# Designing a minibinder for a putative pterin-4-alpha-carbinolamine dehydratase

The target is a putative pterin-4-alpha-carbinolamine dehydratase from Roseiflexus sp.

Target sequence: MATRLSDAEIEERLGDLTGWTRQGNEIRKTFQLPSFPSAIAFVVNVAFLAEAAGHHPDIDIRWRKVTLSLTTHDAGGLTQKDFDLATQIDEIM

Starting binder sequence: MKKSMEKKLKELRKEAKEIKKEFEKKRKDGDIDSIIAEAAFALAFILLDELEEELDDEDFDEEVAKQIARQVRVMLKNLKRLVKSMQ

All structures and binding effects here are computed rather than measured, and they may be mistaken.

## Design 1: Gln71Ser/Met75Trp

Problem: With the starting binder as the template, what does Gln71Ser/Met75Trp in helix 3 do?

Solution: Predicted affinity falls, and the template stays. Originally, Gln71 hydrogen-bonds with target Phe42 and Asn45, while Met75 rests against target Ala41, Val44 and Asn45. The new complex cannot be modelled reliably, so its contacts offer no explanation.

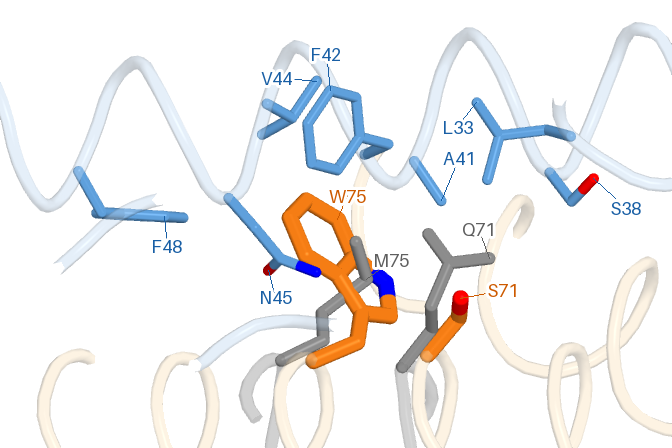
Gln71Ser/Met75Trp near target Phe42, Val44 and Asn45, with old side chains gray, new ones orange and target residues blue. Throughout, dashed lines are the polar contacts of just the one model drawn; the text goes by what most predictions agree on, which may be fewer bonds.

## Design 2: Val64Ala

Problem: How does shortening a helix 3 side chain through Val64Ala affect the binder?

Solution: It brings a large predicted gain and becomes the template. Both residues touch target Pro34, but binder Leu47 now reaches target Pro37, and binder Gln67 and Gln71 reach target Leu33. Gln71 loses its hydrogen bond to the target's Phe42 backbone. The smaller side chain may let the helices settle closer.

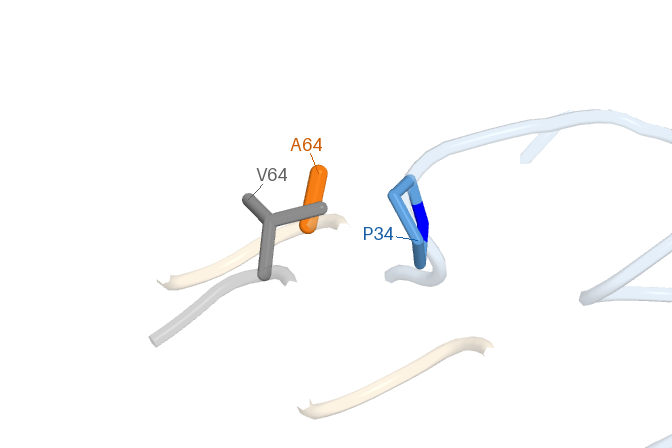
Val64Ala beside target Pro34.

## Design 3: Ala40Thr

Problem: What follows from Ala40Thr in helix 2?

Solution: Predicted affinity rises, and the substitution is kept. Alanine has no stable contact, whereas threonine grazes target Val44 and Phe48. Binder Met75 loses touch with Val44. The extra bulk may cover a little hydrophobic surface, though such light contact is a thin explanation.

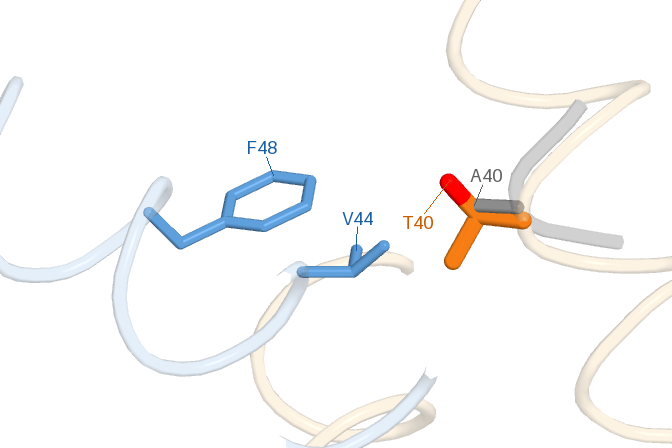
Ala40Thr near target Val44 and Phe48.

## Design 4: Ile46Met/Asn78Trp

Problem: How does Ile46Met/Asn78Trp, spanning helices 2 and 3, compare with the template?

Solution: The calculation disfavors the pair. Methionine keeps isoleucine's contact with target Pro37. Tryptophan spreads beyond target Phe48 to Leu49 and Ala52 but lacks asparagine's hydrogen bond to target Asn45. Wider nonpolar coverage may not repay that bond, although either substitution could be responsible.

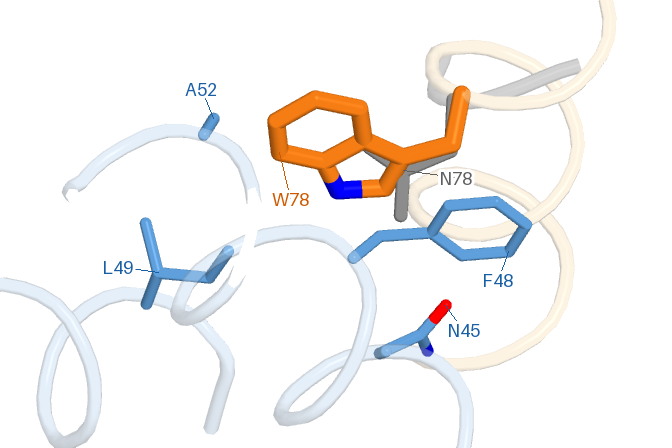
Asn78Trp among target Asn45, Phe48, Leu49 and Ala52.

## Design 5: Leu47Gln

Problem: What happens when Leu47Gln puts an amide on helix 2?

Solution: The result is a predicted loss. Glutamine retains leucine's contacts with target Ser38 and Ala41 but leaves Pro37. Binder Gln71 also switches hydrogen bonds from target Asn45 and Ile92 to Ser38. A polar group probably suits this largely nonpolar patch less well.

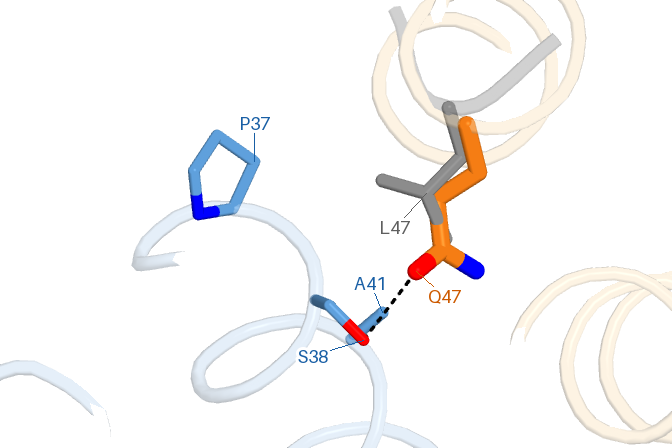
Leu47Gln with target Pro37, Ser38 and Ala41.

## Design 6: Glu50Val

Problem: How does Glu50Val, replacing an acid on helix 2 with a hydrophobe, fare?

Solution: Predicted affinity falls sharply. Valine still meets target Pro37, but its side chain cannot accept the hydrogen bond that target Ser35 gives glutamate. Losing that bond likely contributes, as may the loss of binder Gln71's bond to the target's Ile92 backbone.

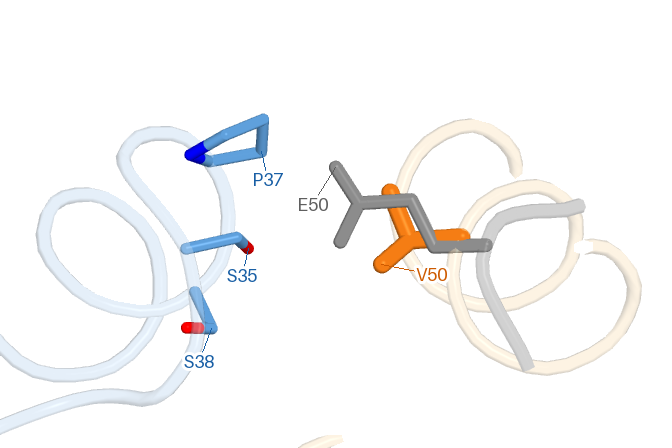
Glu50Val next to target Ser35, Pro37 and Ser38.

## Design 7: Ile68Tyr/Gln71Phe

Problem: What do the aromatic rings of Ile68Tyr/Gln71Phe do on helix 3?

Solution: They are strongly disfavored by the calculation. Tyrosine keeps target Pro34 and adds Ser38, while phenylalanine lies against target Leu33, Ser38, Phe42, Ile92 and Met93. However, glutamine's side-chain hydrogen bonds to target Asn45 and the Ile92 backbone disappear. Those may outweigh the added contact, but neither substitution is tested alone.

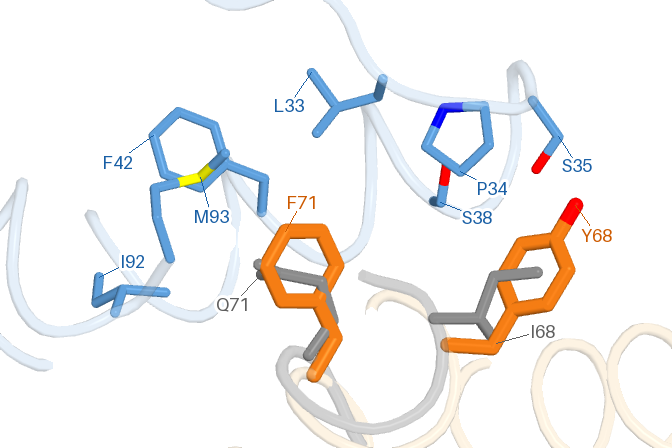
Ile68Tyr/Gln71Phe amid target Leu33, Pro34, Ser38, Phe42 and Ile92.

## Design 8: Ala64Gln

Problem: What is the effect of lengthening the side chain through Ala64Gln?

Solution: A large predicted loss follows. Glutamine still touches target Pro34, but binder Gln67 no longer does, and binder Gln71 loses target Leu33 and its side-chain bond to Asn45. Since alanine also beats valine, there seems to be little room here.

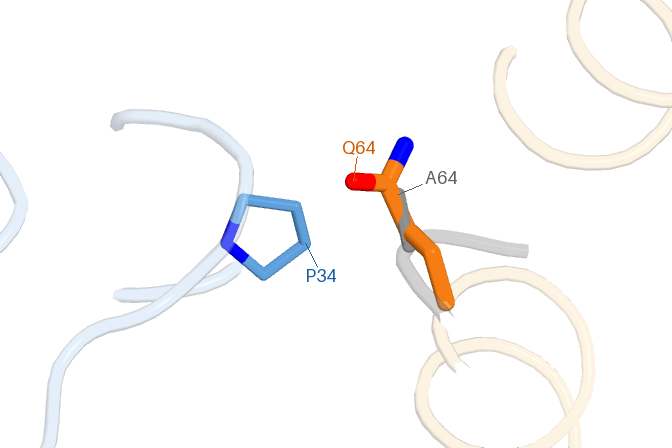
Ala64Gln beside target Pro34.

## Design 9: Arg70Lys/Met75Leu

Problem: How does helix 3 respond to Arg70Lys/Met75Leu?

Solution: The pair is favored by the calculation and joins Ala40Thr/Val64Ala in the template. Lysine hydrogen-bonds to the target backbone at Glu91, where arginine uses Met93, and stays against Ile92. Leucine keeps methionine's contact with target Ala41 and adds close contact with Val44 and Asn45; binder Leu43 also reaches Val44. Branched leucine may fill this space better, though the credit cannot be divided.

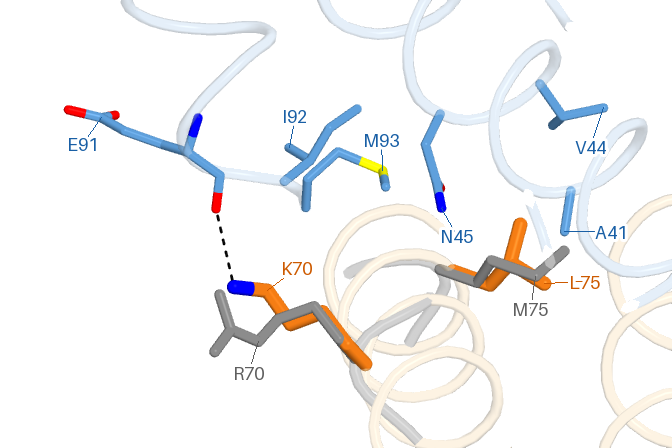
Arg70Lys/Met75Leu with target Ala41, Val44, Asn45, Glu91, Ile92 and Met93.

## Design 10: Leu55Val

Problem: What comes of Leu55Val in helix 2?

Solution: Predicted affinity is essentially unchanged, and the template keeps leucine. Neither side chain makes lasting contact with the target, which probably explains the indifference.

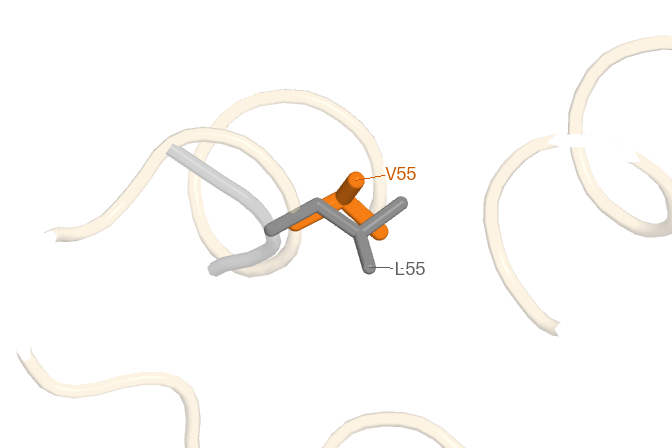
Leu55Val, with no target residue near enough to show.

## Design 11: Gln67Met/Ile68Leu

Problem: Where does Gln67Met/Ile68Leu in helix 3 leave the binder?

Solution: The calculation puts it about level with the template, which stays. Both positions still touch target Pro34, and methionine adds target Leu33. They appear tolerant of these side chains, unless opposing effects cancel.

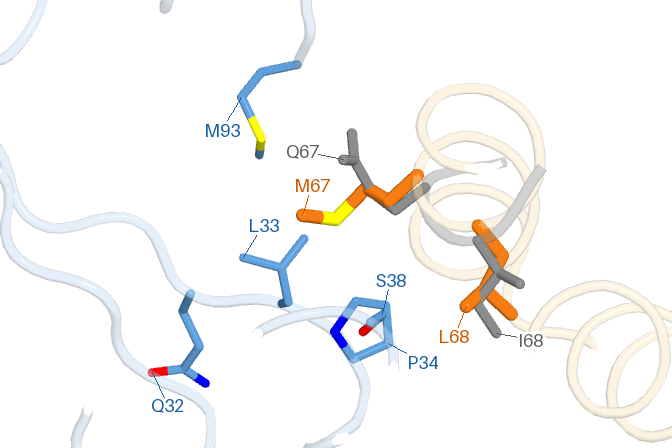
Gln67Met/Ile68Leu near target Leu33 and Pro34.

## Design 12: Leu47Ile/Leu75Val

Problem: What happens when Leu47Ile/Leu75Val moves side-chain branching closer to the backbone?

Solution: Predicted affinity falls. Isoleucine keeps target Pro37 and Ala41 but misses Ser38. Valine gives up leucine's side-chain contacts with target Ala41, Val44 and Asn45, leaving only its backbone bond to Asn45. Leucine's reach probably matters at one or both positions.

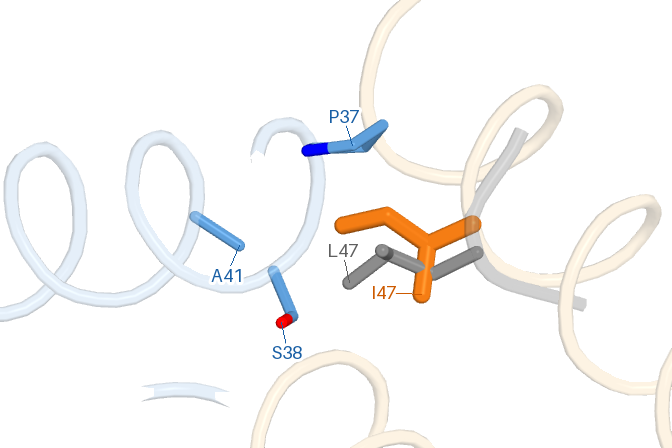
Leu47Ile with target Pro37, Ser38 and Ala41.

## Design 13: Glu50Gln/Ala64Val

Problem: How does Glu50Gln/Ala64Val, removing a charge and restoring the original valine, compare?

Solution: It gives a predicted loss. Glutamine preserves the bond to target Ser35 and contact with Pro37, and valine still meets target Pro34, but binder Val74 loses target Ile92. Design 2 suggests valine's bulk is a cause; the role of the charge remains unresolved.

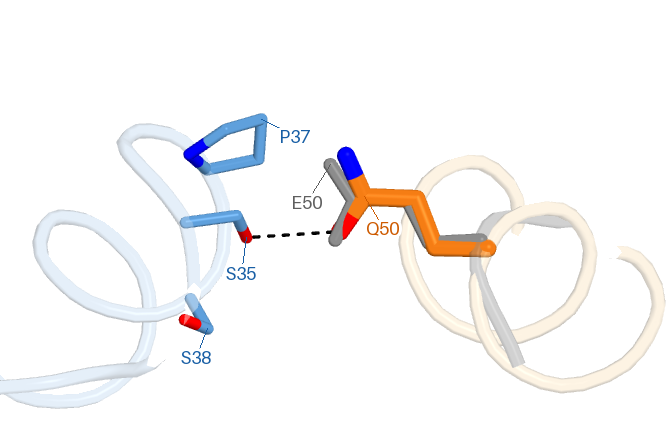
Glu50Gln next to target Ser35, Pro37 and Ser38.

## Design 14: Val74Gln

Problem: What does the longer, polar side chain of Val74Gln do on helix 3?

Solution: The calculation disfavors it. Glutamine touches target Asn45 and Ile92 as valine does, and binder Gln67 and Lys70 even gain interactions with target Met93. The contacts do not explain the result, though partly burying an unpaired amide could be costly.

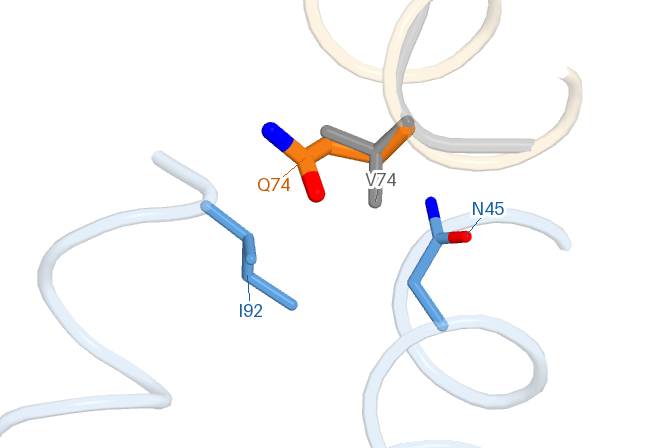
Val74Gln near target Asn45 and Ile92.

## Design 15: Lys70Arg/Gln71Phe

Problem: How does the template take Lys70Arg/Gln71Phe?

Solution: Predicted affinity drops steeply. Arginine bonds to the target backbone at Ile92 as well as Glu91. Phenylalanine again trades glutamine's side-chain hydrogen bonds for broader contact, while binder Ile68, Val74 and Leu75 lose contacts. As in Design 7, the ring is the likely cause, though it is not isolated.

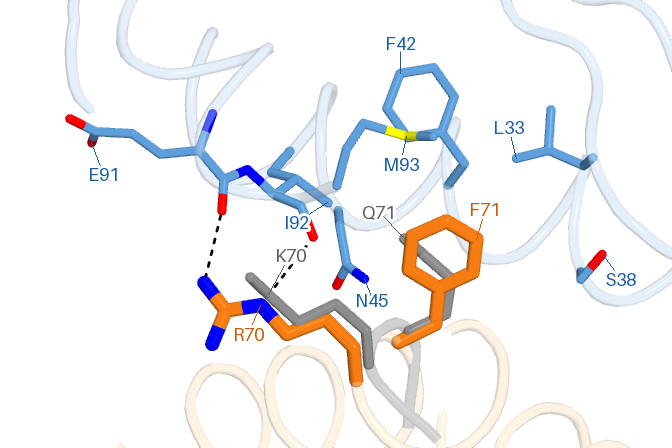
Lys70Arg/Gln71Phe amid target Phe42, Asn45, Glu91 and Ile92.

## Design 16: Asn78Ala

Problem: What results from trimming a helix 3 amide with Asn78Ala?

Solution: The predicted loss is large. Alanine retains contact with target Phe48 but loses the hydrogen bond to target Asn45, and binder Leu75 parts from target Ala41. Tryptophan also lacks this bond in Design 4, suggesting that the amide is what counts.

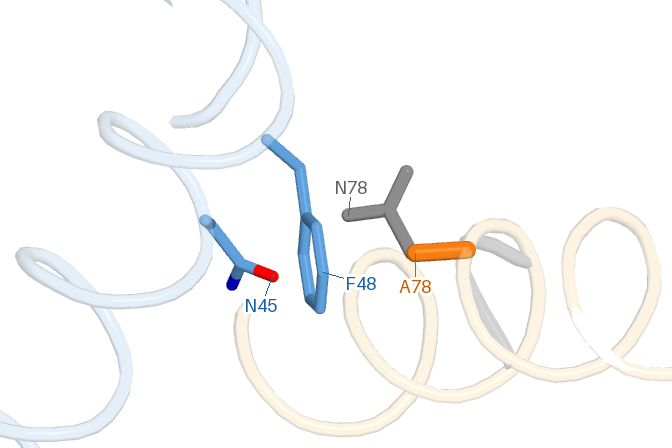
Asn78Ala beside target Asn45 and Phe48.

## Design 17: Leu43Gly/Ile68Gln

Problem: What does Leu43Gly/Ile68Gln do across helices 2 and 3?

Solution: The calculation heavily disfavors it. Leucine spans target Pro37, Ile40, Ala41 and Val44, whereas glycine holds none of them, and binder Leu47 and Glu50 lose contacts too. Glutamine keeps isoleucine's contact with target Pro34. Glycine plausibly leaves a hydrophobic gap and loosens the helix, although glutamine may contribute.

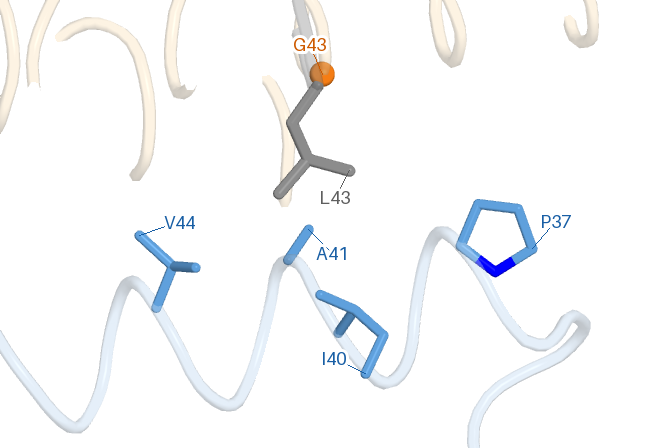
Leu43Gly facing target Pro37, Ile40, Ala41 and Val44.

## Design 18: Glu50Ile/Lys70Tyr

Problem: What happens when Glu50Ile/Lys70Tyr replaces two charged residues?

Solution: Predicted affinity falls far below the template's. Tyrosine keeps the bond to the target's Glu91 backbone and adds contact with Met93. Isoleucine touches target Pro37 but forfeits the Ser35 bond, and binder Ile46 and Leu47 lose target Pro37 and Ala41, respectively. The parallel with Glu50Val suggests that the missing bond matters, without clearing tyrosine.

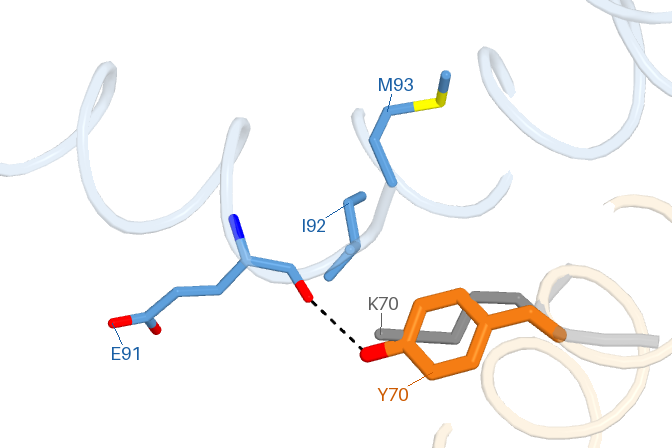
Lys70Tyr with target Glu91, Ile92 and Met93.

## The final template: Ala40Thr/Val64Ala/Arg70Lys/Met75Leu

Design 9 is the best overall, with a large predicted gain over the start and a confidently modelled interface.

Final binder sequence: MKKSMEKKLKELRKEAKEIKKEFEKKRKDGDIDSIIAEATFALAFILLDELEEELDDEDFDEEAAKQIAKQVRVLLKNLKRLVKSMQ

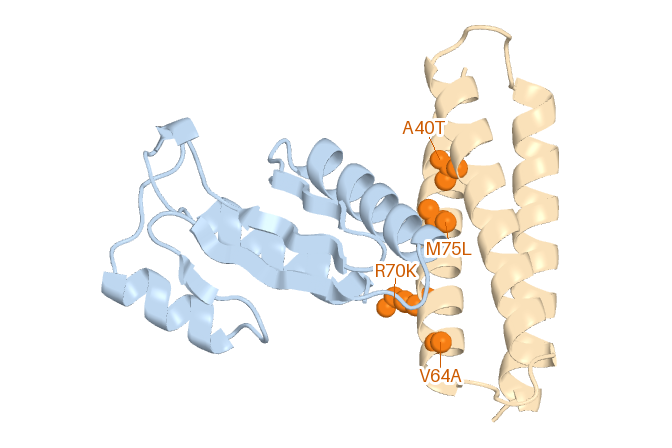
The final complex, with the target pale blue, the binder pale orange and the Ala40Thr/Val64Ala/Arg70Lys/Met75Leu side chains as orange spheres.

## What this target wants from a binder

The predictions favor a hydrophobic center, with binder Leu43, Ile46, Leu47 and Leu75 covering target Pro37, Ile40, Ala41 and Val44, and binder Val74 against target Ile92. They prefer a small alanine at binder position 64, facing target Pro34, and threonine over alanine at binder position 40. Binder Lys70 and Leu75 are favored as a pair.

Around that center, the calculation favors polar side chains with hydrogen-bond partners: binder Glu50 with target Ser35, binder Gln71 with target Asn45 and the Ile92 backbone, and binder Asn78 with target Asn45. Binder positions 55, 67 and 68 appear to allow modest changes.

The predictions argue against bulk at binder position 64, glutamine at 47 or 74, and probably shorter side chains at 43 or 75. They also disfavor every design that gives up the side-chain hydrogen bonds at 50, 71 or 78, even when an aromatic replacement touches more of the target.